# Antibody Fv variants against a Peptidase M23 domain-containing protein

Target, Peptidase M23 domain-containing protein: MTATISLEYPFTGRWIAHNSPADRVPSHRTELFATALAIDFLPVDARGRTAPVTLGSLVRPEPPERFTGFGRAVLAPADGVVVAVSGAAFDHPAYRGLPSIRYAATQRNRISSGWKALAGNHVLIDCGGPGGGAIVALCHLRHGSIEVEIGQQLRSGERIGRCGNTGNSTEPHVHIQAMDGPDPRTARPVPMTFKGSLPHNREIVDCR

Starting Fv, numbered sequentially along each chain: VH: EVTLKESGPALVKPTQTLTLTCTFSGFSFTGFREYIGWIRQPPGKALEWLANIRIDDEKDYNPSLKNRLTISKDTSKNQVVLTMTNMDPVDTATYYCARLSFPRKSVWGQGTMVTVSS VL: DIQMTQSPSSLSASVGDRVTITCLASEDIGIFRAWYQQKPGKAPKLLIYALSILSSGVPSRFSGSGSGTDYTLTISSLQPEDFATYYCQQLFSFPWTFGGGTKVEIK

In silico complex, binder last:
């Protein structure tokens, strides 16, 4: 018997779903750090692109500021209390094309550095609801953008910070996971729905 | 009003299996982080968490005792049962049942003393 | 496992004294920490949870403070009913662990 946490999308505008548990479990090809039911959302423009593609983007890392969604607001997906904040990590260049291969090749080193290093800047929210709450993590937030503090009561839709490229991230996006405890090393993943459903990979969600 | 009461034998011989029952009232299991759990305290020593159980039957065990512990529930009787195998005199302790819901209020039973001796 | 190192293991104090008990976690446990009071023959009573929130019915002379790995329980003016053993607990990661306790005795 597995309970599901019902959420709102943690953003507005157009975003594309990646690594969705609707298509594969474990969604991120690992069970480490309670990520088996996590989902990624990449902010996109009207054409569904995260950034223009150039010859340079194929062979060089790109500044995260080039990406359309870098700095988009990230919102509380439910009512809750902030229980952890980590905001000191710096945004790094995005890795598309050949640079993404090198970035992928060093993945094992980054995993060995622990979940906080992988998540980058993040906020954990104790989200109460019918049947009790889960702890929801919103990850990869932009350096200096987190607007909330531990103990703060949030309402759904309240701004937490901004989309960044910190931690284990190839390009600006938001990683979200729900857990049955605050320590991803020992917690179990909790299934999520967004407005009553769960988007499939490459599905564009347009939230107002 | 939430209440919990522990019941079971006061005396157990070494190698026997201990079975403790927690009977509770005044609440329902409703959430991912609402547990009934067991904590013990040897005389004059610190508290030690043993096991938790949740409404969806998810269970957590203290790793140092995992092979000896079994926790189960019967929601129709408002009971949680702890079984601990191969008892030893070092397991002599007061055993508490508690509703544990961080960051919410915890409620503890009065405890039951279990002595393990020949 | 997260280790909770509590100090002192005991102390003697007089009514009216300010008492401070310290707990050190082996890693950052955020707000997932609690303080309990236990009198002989009785179950532990929750005093403080989540950072510094007082449990219902706990007098305002009790307070919690600290951050990261270090945190303290303070009794601003010790009363006769406060002579007891005090425990810290972490609720961040299983197994949930307690400090070794601090016995507060009449001087």
């Amino acid at each position: 018997m597995t309970a599901t946490i019902s959420l709102e999308y943690p953003f507005t505008g157009r975003w594309i779903a990646h690594n969705s548990p609707a298509d594969r479990v474990p969604s991120h090809r690992t069970e480490l750090f309670a990520t088996a039911l996590a989902i990624d959302f990449l902010p996109v423009d009207a054409r569904g692109r995260t950034a223009p593609v150039t010859l340079g983007s194929l062979v060089r890392p790109e500044p995260p500021e080039r990406f359309t969604g870098f700095g988009r607001a990230v919102l509380a997906p439910a009512d809750g209390v902030v229980v952890a904040v980590s905001g000191a990590a710096f945004d790094h260049p995005a890795y598309r094309g050949l640079p993404s291969i090198r970035y992928a090749a060093t993945q094992r080193n980054r995993i060995s550095s622990g979940w906080k290093a992988l998540a980058g800047n993040h906020v954990l929210i104790d989200c109460g609801g019918p049947g009790g709450g889960a702890i929801v993590a919103l990850c990869h937030l932009r350096h200096g953008s987190i607007e909330v503090e531990i103990g703060q009561q949030l309402r759904s839709g309240e701004r937490i910070g901004r989309c960044g490229n910190t931690g284990n991230s190839t390009e600006p996006h938001v990683h979200i996971q729900a857990m049955d405890g605050p320590d991803p090393r020992t917690a179990r993943p909790v299934p999520m729905t967004f407005k009553g459903s769960l988007p499939h990979n490459r599905e564009i969600v347009d939230c107002r | 009003e939430v209440t919990l009461k522990e019941s079971g034998p006061a005396l157990v011989k070494p190698t026997q299996t201990l079975t403790l029952t927690c009977t509770f009232s005044g609440f329902s299991f409703t959430g991912f982080r609402e547990y009934i759990g067991w904590i013990r305290q040897p005389p004059g020593k610190a508290l030690e968490w043993l096991a938790n159980i949740r409404i969806d039957d998810e269970k957590d065990y203290n790793p140092s005792l995992k092979n000896r512990l079994t926790i189960s529930k019967d929601t129709s009787k408002n009971q949680v049962v702890l079984t601990m195998t191969n008892m030893d005199p070092v397991d002599t302790a007061t055993y508490y049942c508690a509703r544990l819901s961080f960051p919410r209020k915890s409620v503890w039973g009065q405890g039951t003393m279990v002595t393990v001796s020949s | 496992d997260i280790q909770m190192t509590q100090s002192p293991s005991s102390l003697s104090a007089s009514v009216g004294d300010r008492v401070t008990i310290t707990c050190l976690a082996s890693e950052d446990i955020g707000i997932f920490r609690a303080w309990y009071q236990q009198k002989p023959g009785k179950a532990p009573k929750l005093l403080i949870y989540a950072l510094s929130i007082l449990s219902s019915g706990v007098p305002s002379r009790f307070s919690g403070s600290g951050s990261g790995t270090d945190y303290t329980l303070t009794i601003s003016s010790l009363q006769p009913e406060d002579f007891a053993t005090y425990y810290c607990q972490q609720l961040f990661s299983f197994p949930w662990t307690f400090g070794g306790g601090t016995k507060v005795e009449i001087k």

All structures and all effects of sequence changes described here are computed predictions, not measurements.

## 1. Heavy F32I and heavy D60I

With heavy F32I and heavy D60I, predicted binding is about the same. In CDR-H1, heavy F32 lies against the target's A3, T4, G133, A134 and V190; isoleucine keeps only G133 and A134 but adds D180. In CDR-H2, heavy D60 gives up its salt bridge to target R188, and the backbone hydrogen bond from heavy K59 goes too. The contacts do not explain why these losses cost so little. The starting design stays.

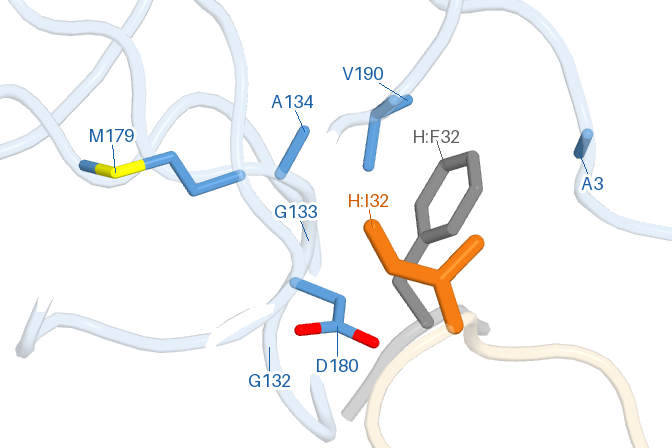
Heavy F32I, with the old side chain gray, the new one orange and target residues, including A3, A134, D180 and V190, blue. Each close-up shows one of several predicted models, with close polar atoms joined by dashes; the text follows the consensus of the predictions, so the two can differ.

## 2. Heavy E58A

Computed binding goes up with heavy E58A. This CDR-H2 position loses a salt bridge to target R188, though alanine still rests against the arginine. Meanwhile, heavy F32 trades target G133 for P191, and heavy R33 settles against G132 and G133. Perhaps the glutamate is redundant, since heavy D60 also pairs with R188. This variant becomes the best design so far.

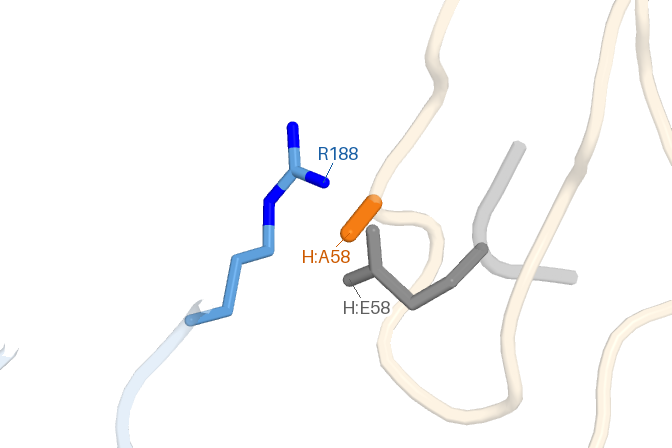
Heavy E58A beside target R188.

## 3. Heavy Y35W

Heavy Y35W leaves predicted binding essentially unchanged. The CDR-H1 tyrosine hydrogen-bonds to target D180, whereas tryptophan only grazes D180 and R188, and heavy R54 stops leaning on R188. That hydrogen bond appears dispensable here, but the larger ring offers no advantage, so tyrosine stays.

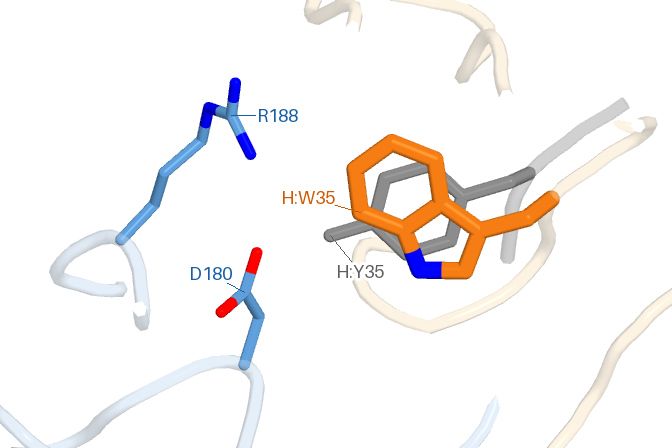
Heavy Y35W near target D180 and R188.

## 4. Heavy T30N and light S93A

Heavy T30N with light S93A gives a large predicted loss. Heavy position 30 only brushes target A3 and G131 with either residue. In CDR-L3, light S93 hydrogen-bonds to target D183 and T186; alanine still touches D183 but makes neither bond, and the backbone of light F94 also lets go of T186. The missing hydroxyl is the likelier cause, although the two replacements are not tested separately. Neither is kept.

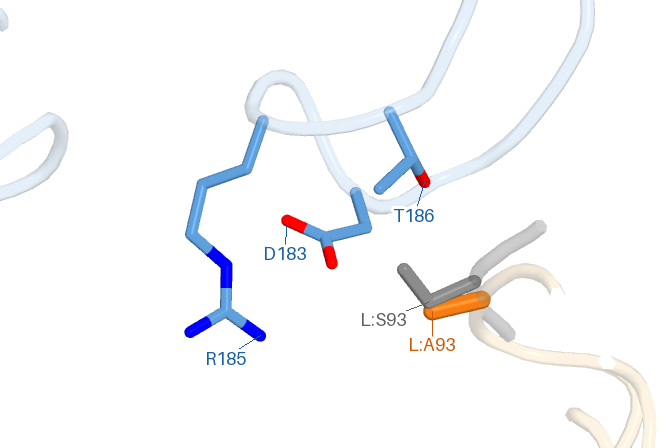
Light S93A with target D183, R185 and T186.

## 5. Heavy R33I and light R33L

Predicted binding is stronger with heavy R33I and light R33L. The heavy-chain arginine gives up a salt bridge to target D126 and hydrogen bonds to the G131 and G132 backbone, while isoleucine retains the packing against A134, I135 and D180. Its neighbour, heavy F32, leaves target P191, picks up T4 and A134, and forms a backbone hydrogen bond with G133.

A compact hydrophobic residue may let CDR-H1 sit better along this strand. Light position 33 has no lasting target contact either way, but an indirect contribution remains possible. Both replacements are carried forward.

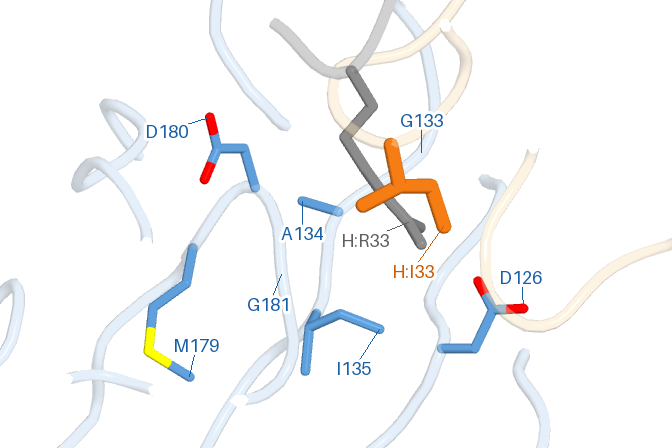
Heavy R33I among target D126, G133, A134, I135 and D180.

## 6. Heavy G31Y and heavy P103Y

Heavy G31Y and heavy P103Y together send computed binding sharply down. Locally, both tyrosines look reasonable: heavy Y31 reaches target G128, and heavy Y103 in CDR-H3 keeps proline's contacts with V83 and D126 while adding a hydrogen bond to D126. However, heavy F32 loses target T4 and its backbone bond to G133, and heavy I33 loses A134. The added bulk may unseat CDR-H1, though either tyrosine could be responsible. Both are dropped.

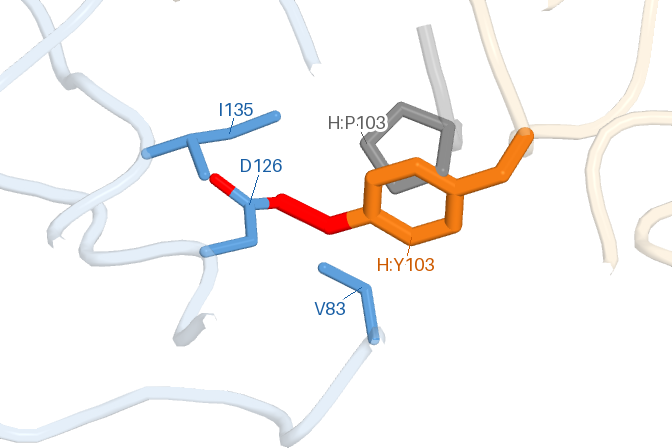
Heavy P103Y with target V83, D126 and I135.

## 7. Light F32T and light S93Y

Combining light F32T with light S93Y makes predicted binding much weaker. In CDR-L1, the phenylalanine spans target V83 and P182, but threonine reaches only P182. Light Y93 loses serine's hydrogen bonds and merely skims target T186, probably because its hydroxyl sits too far out. Heavy Y35 also loses its bonds to target D180, so the disturbance extends across both chains. The pair is set aside.

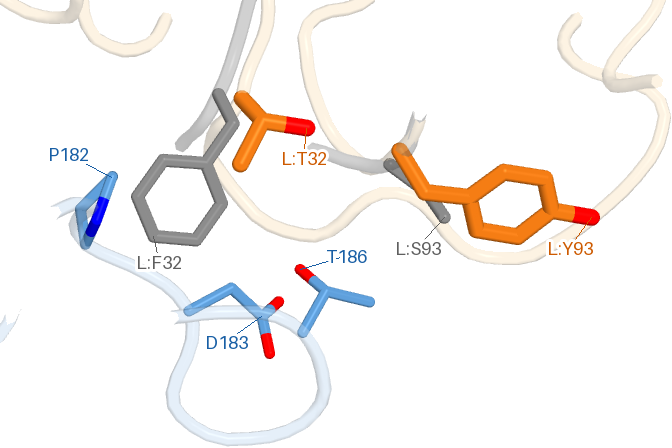
Light S93Y and light F32T near target P182, D183 and T186, with the old binder laid onto the new pose.

## 8. Heavy G31T

Computed binding holds steady with heavy G31T. Glycine makes only glancing contact with target G132 and G133, while threonine packs against G133. Heavy R54 regains target R188, but heavy F32 loses A134, so the changes may cancel. Glycine is retained.

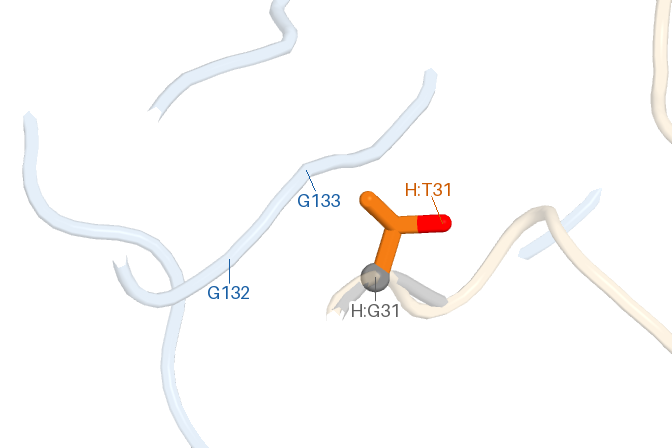
Heavy G31T beside target G132 and G133.

## 9. Heavy P103R and light F32M

Heavy P103R plus light F32M brings a predicted loss. The arginine forms a salt bridge with target D126 and exchanges V83 for V81, while methionine preserves the ring's contacts with V83 and P182. As in variant 6, CDR-H1 loosens: heavy F32 loses target T4, and both it and heavy I33 lose A134. That packing may be worth more than the new charge pair. Neither replacement is kept.

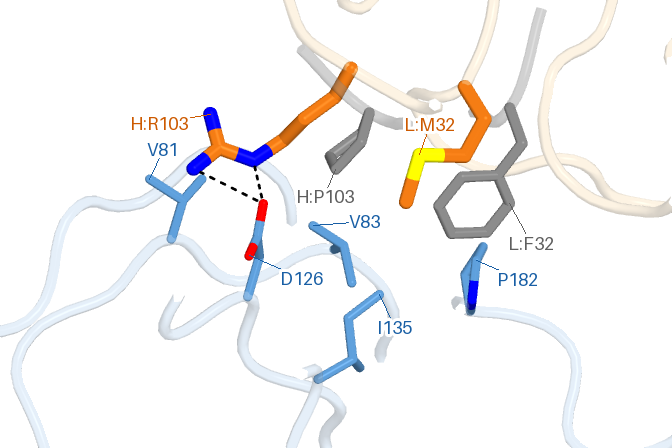
Heavy P103R and light F32M with target V81, V83, D126 and P182.

## 10. Heavy F32L

Predicted binding is weaker with heavy F32L. Leucine still reaches target A3 and V190 but loses T4, G133 and A134, along with the backbone bond to G133. Hydrophobicity alone seems insufficient where a broad, flat ring covers the whole patch. Phenylalanine stays.

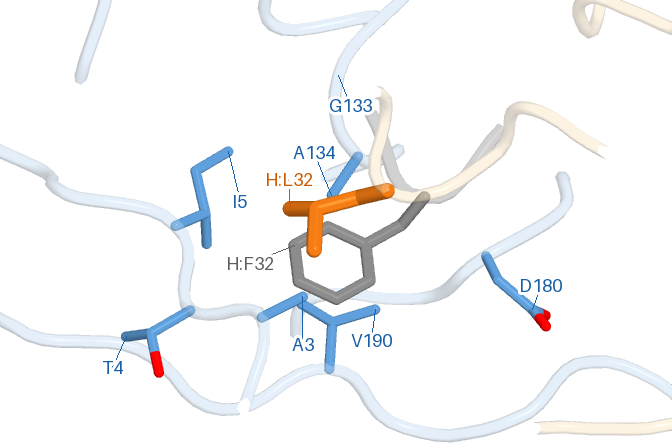
Heavy F32L among target A3, T4, G133, A134 and V190.

## 11. Heavy F32T

With heavy F32T, computed binding goes down. Threonine hydrogen-bonds to the target's G133 backbone, but of the ring's packing partners only A3 remains. Neither that bond nor a new contact between heavy E34 and target G131 appears to make up for the uncovered surface, and the variant is dropped.

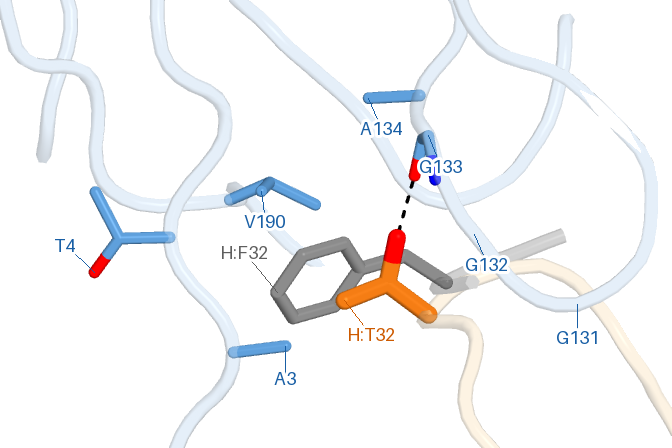
Heavy F32T with target A3, G131, G133 and V190.

## 12. Heavy F32I

Heavy F32I, this time alone, produces a predicted loss. Isoleucine touches target A3, G132, G133, D180 and V190, but gives up T4, A134 and the backbone bond to G133. In variant 1 the same replacement is part of a neutral pair, possibly because the starting design has no such bond to lose. The best design so far keeps its phenylalanine.

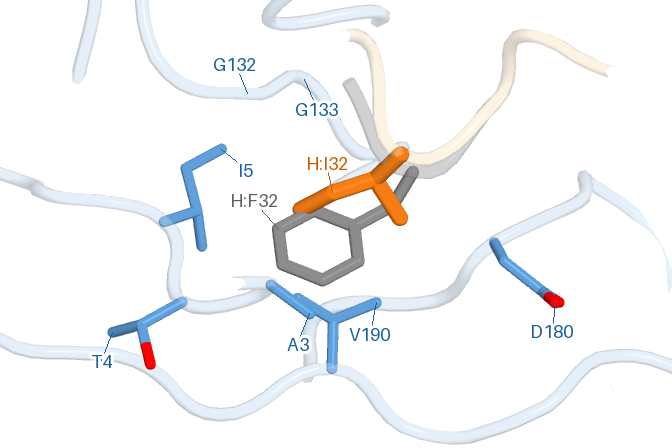
Heavy F32I with target A3, G132, G133, D180 and V190.

## 13. Heavy I33N and light S93Q

Computed binding goes down steeply with heavy I33N and light S93Q. Asparagine exchanges isoleucine's packing against target A134, I135 and D180 for hydrogen bonds to D126 and the G133 backbone. Glutamine still bonds to target D183 but only rests against T186. CDR-H3 shifts as well, with heavy F102 leaving target P182 for D126. Lost hydrophobic packing and an overlong hydrogen-bond donor are both plausible causes, and neither replacement is retained.

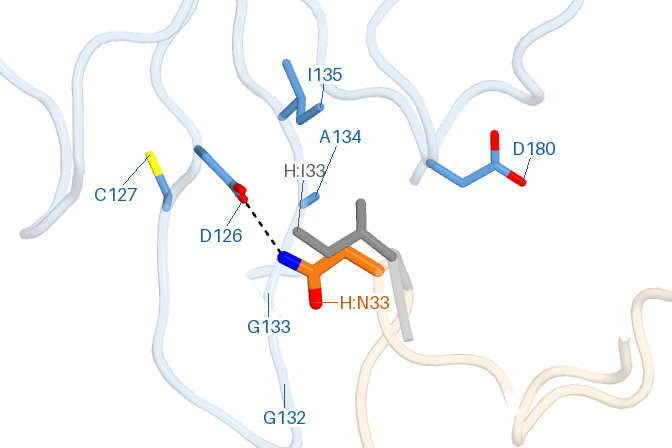
Heavy I33N among target D126, G133, A134, I135 and D180.

## 14. Light S93T

Light S93T makes no appreciable difference to predicted binding. Threonine preserves the hydrogen bonds to target D183 and T186 and the packing against D183. Alanine, tyrosine and glutamine each break at least one of these bonds in their paired variants, which suggests that the position suits a hydroxyl close to the backbone. Serine stays.

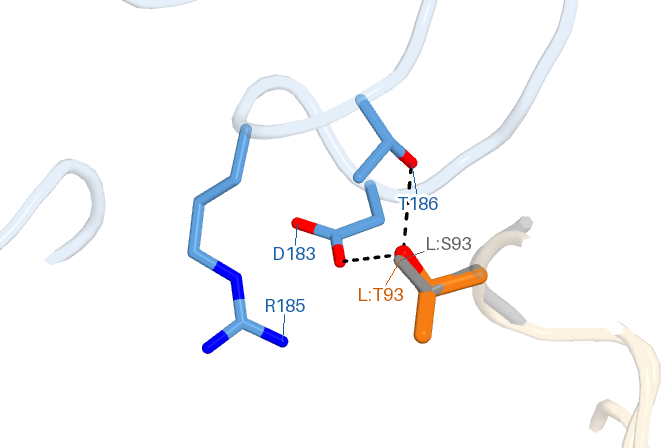
Light S93T beside target D183, R185 and T186.

## 15. Light I31F and light L91V

Light I31F with light L91V leaves predicted binding far weaker. In CDR-L1, phenylalanine meets target V83 and I150 just as isoleucine does, and light position 91 in CDR-L3 hardly reaches P182 with either residue. The contacts do not account for this result. Both replacements are discarded.

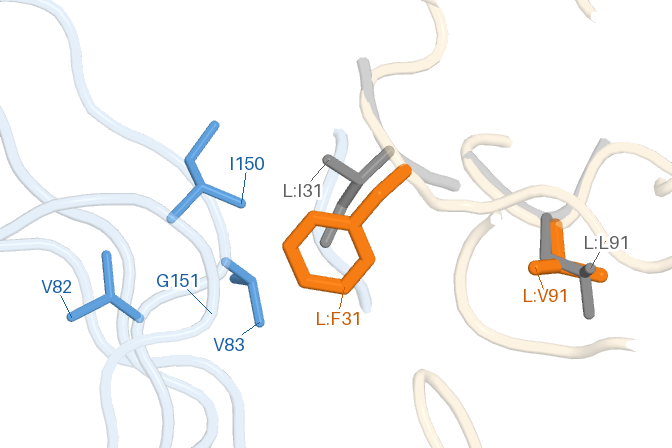
Light I31F and light L91V with target V82, V83, I150 and G151.

## 16. Heavy A58W and heavy F102I

Heavy A58W and heavy F102I yield a predicted gain. Each position keeps its target partner, R188 for heavy W58 and P182 for heavy I102, while heavy D60 loses its salt bridge to R188. Tryptophan may offer the arginine a broad aromatic face, and isoleucine may fit the proline more snugly, but their contributions cannot be separated. Both are kept.

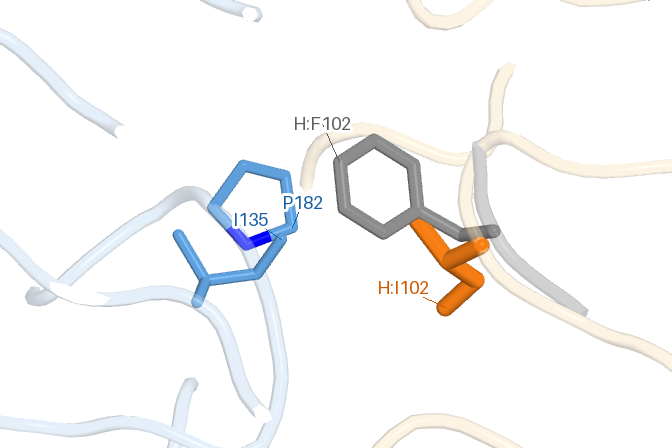
Heavy F102I beside target I135 and P182.

## The final design

Variant 16 is the best overall, with predicted binding far stronger than at the start. It differs from the starting design by heavy R33I, heavy E58W, heavy F102I and light R33L.

Final sequence: VH: EVTLKESGPALVKPTQTLTLTCTFSGFSFTGFIEYIGWIRQPPGKALEWLANIRIDDWKDYNPSLKNRLTISKDTSKNQVVLTMTNMDPVDTATYYCARLSIPRKSVWGQGTMVTVSS VL: DIQMTQSPSSLSASVGDRVTITCLASEDIGIFLAWYQQKPGKAPKLLIYALSILSSGVPSRFSGSGSGTDYTLTISSLQPEDFATYYCQQLFSFPWTFGGGTKVEIK

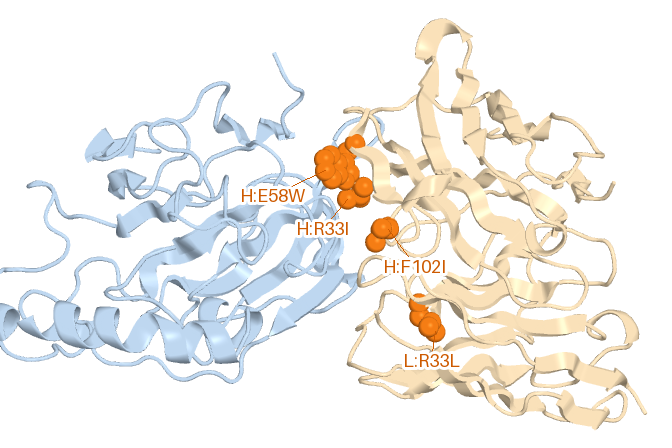
The final complex, with the target pale blue, the binder pale orange and side chains that differ from the start as orange spheres.

## What this target wants from a binder

On the heavy chain, the predictions favor a CDR-H1 lying closely along target G133 to I135, held by backbone hydrogen bonds and hydrophobic side chains. The clearest preference is for heavy F32 over leucine, threonine and, once its backbone bond has formed, isoleucine. Paired replacements also support heavy I33 against target A134 and I135, heavy W58 against R188, and heavy I102 against P182.

On the light chain, they favor serine or threonine at position 93, bridging target D183 and T186. Light I31 and F32 cover target V83, I150 and P182 and seem worth preserving, though each is changed only alongside another residue.

Avoid shrinking heavy F32, and be wary of bulky residues at heavy 31 and 103, which accompany a looser CDR-H1. Salt bridges are a poor guide here: every predicted gain gives one up, while variants that add polar bonds to target D126 and sacrifice packing have weaker computed binding.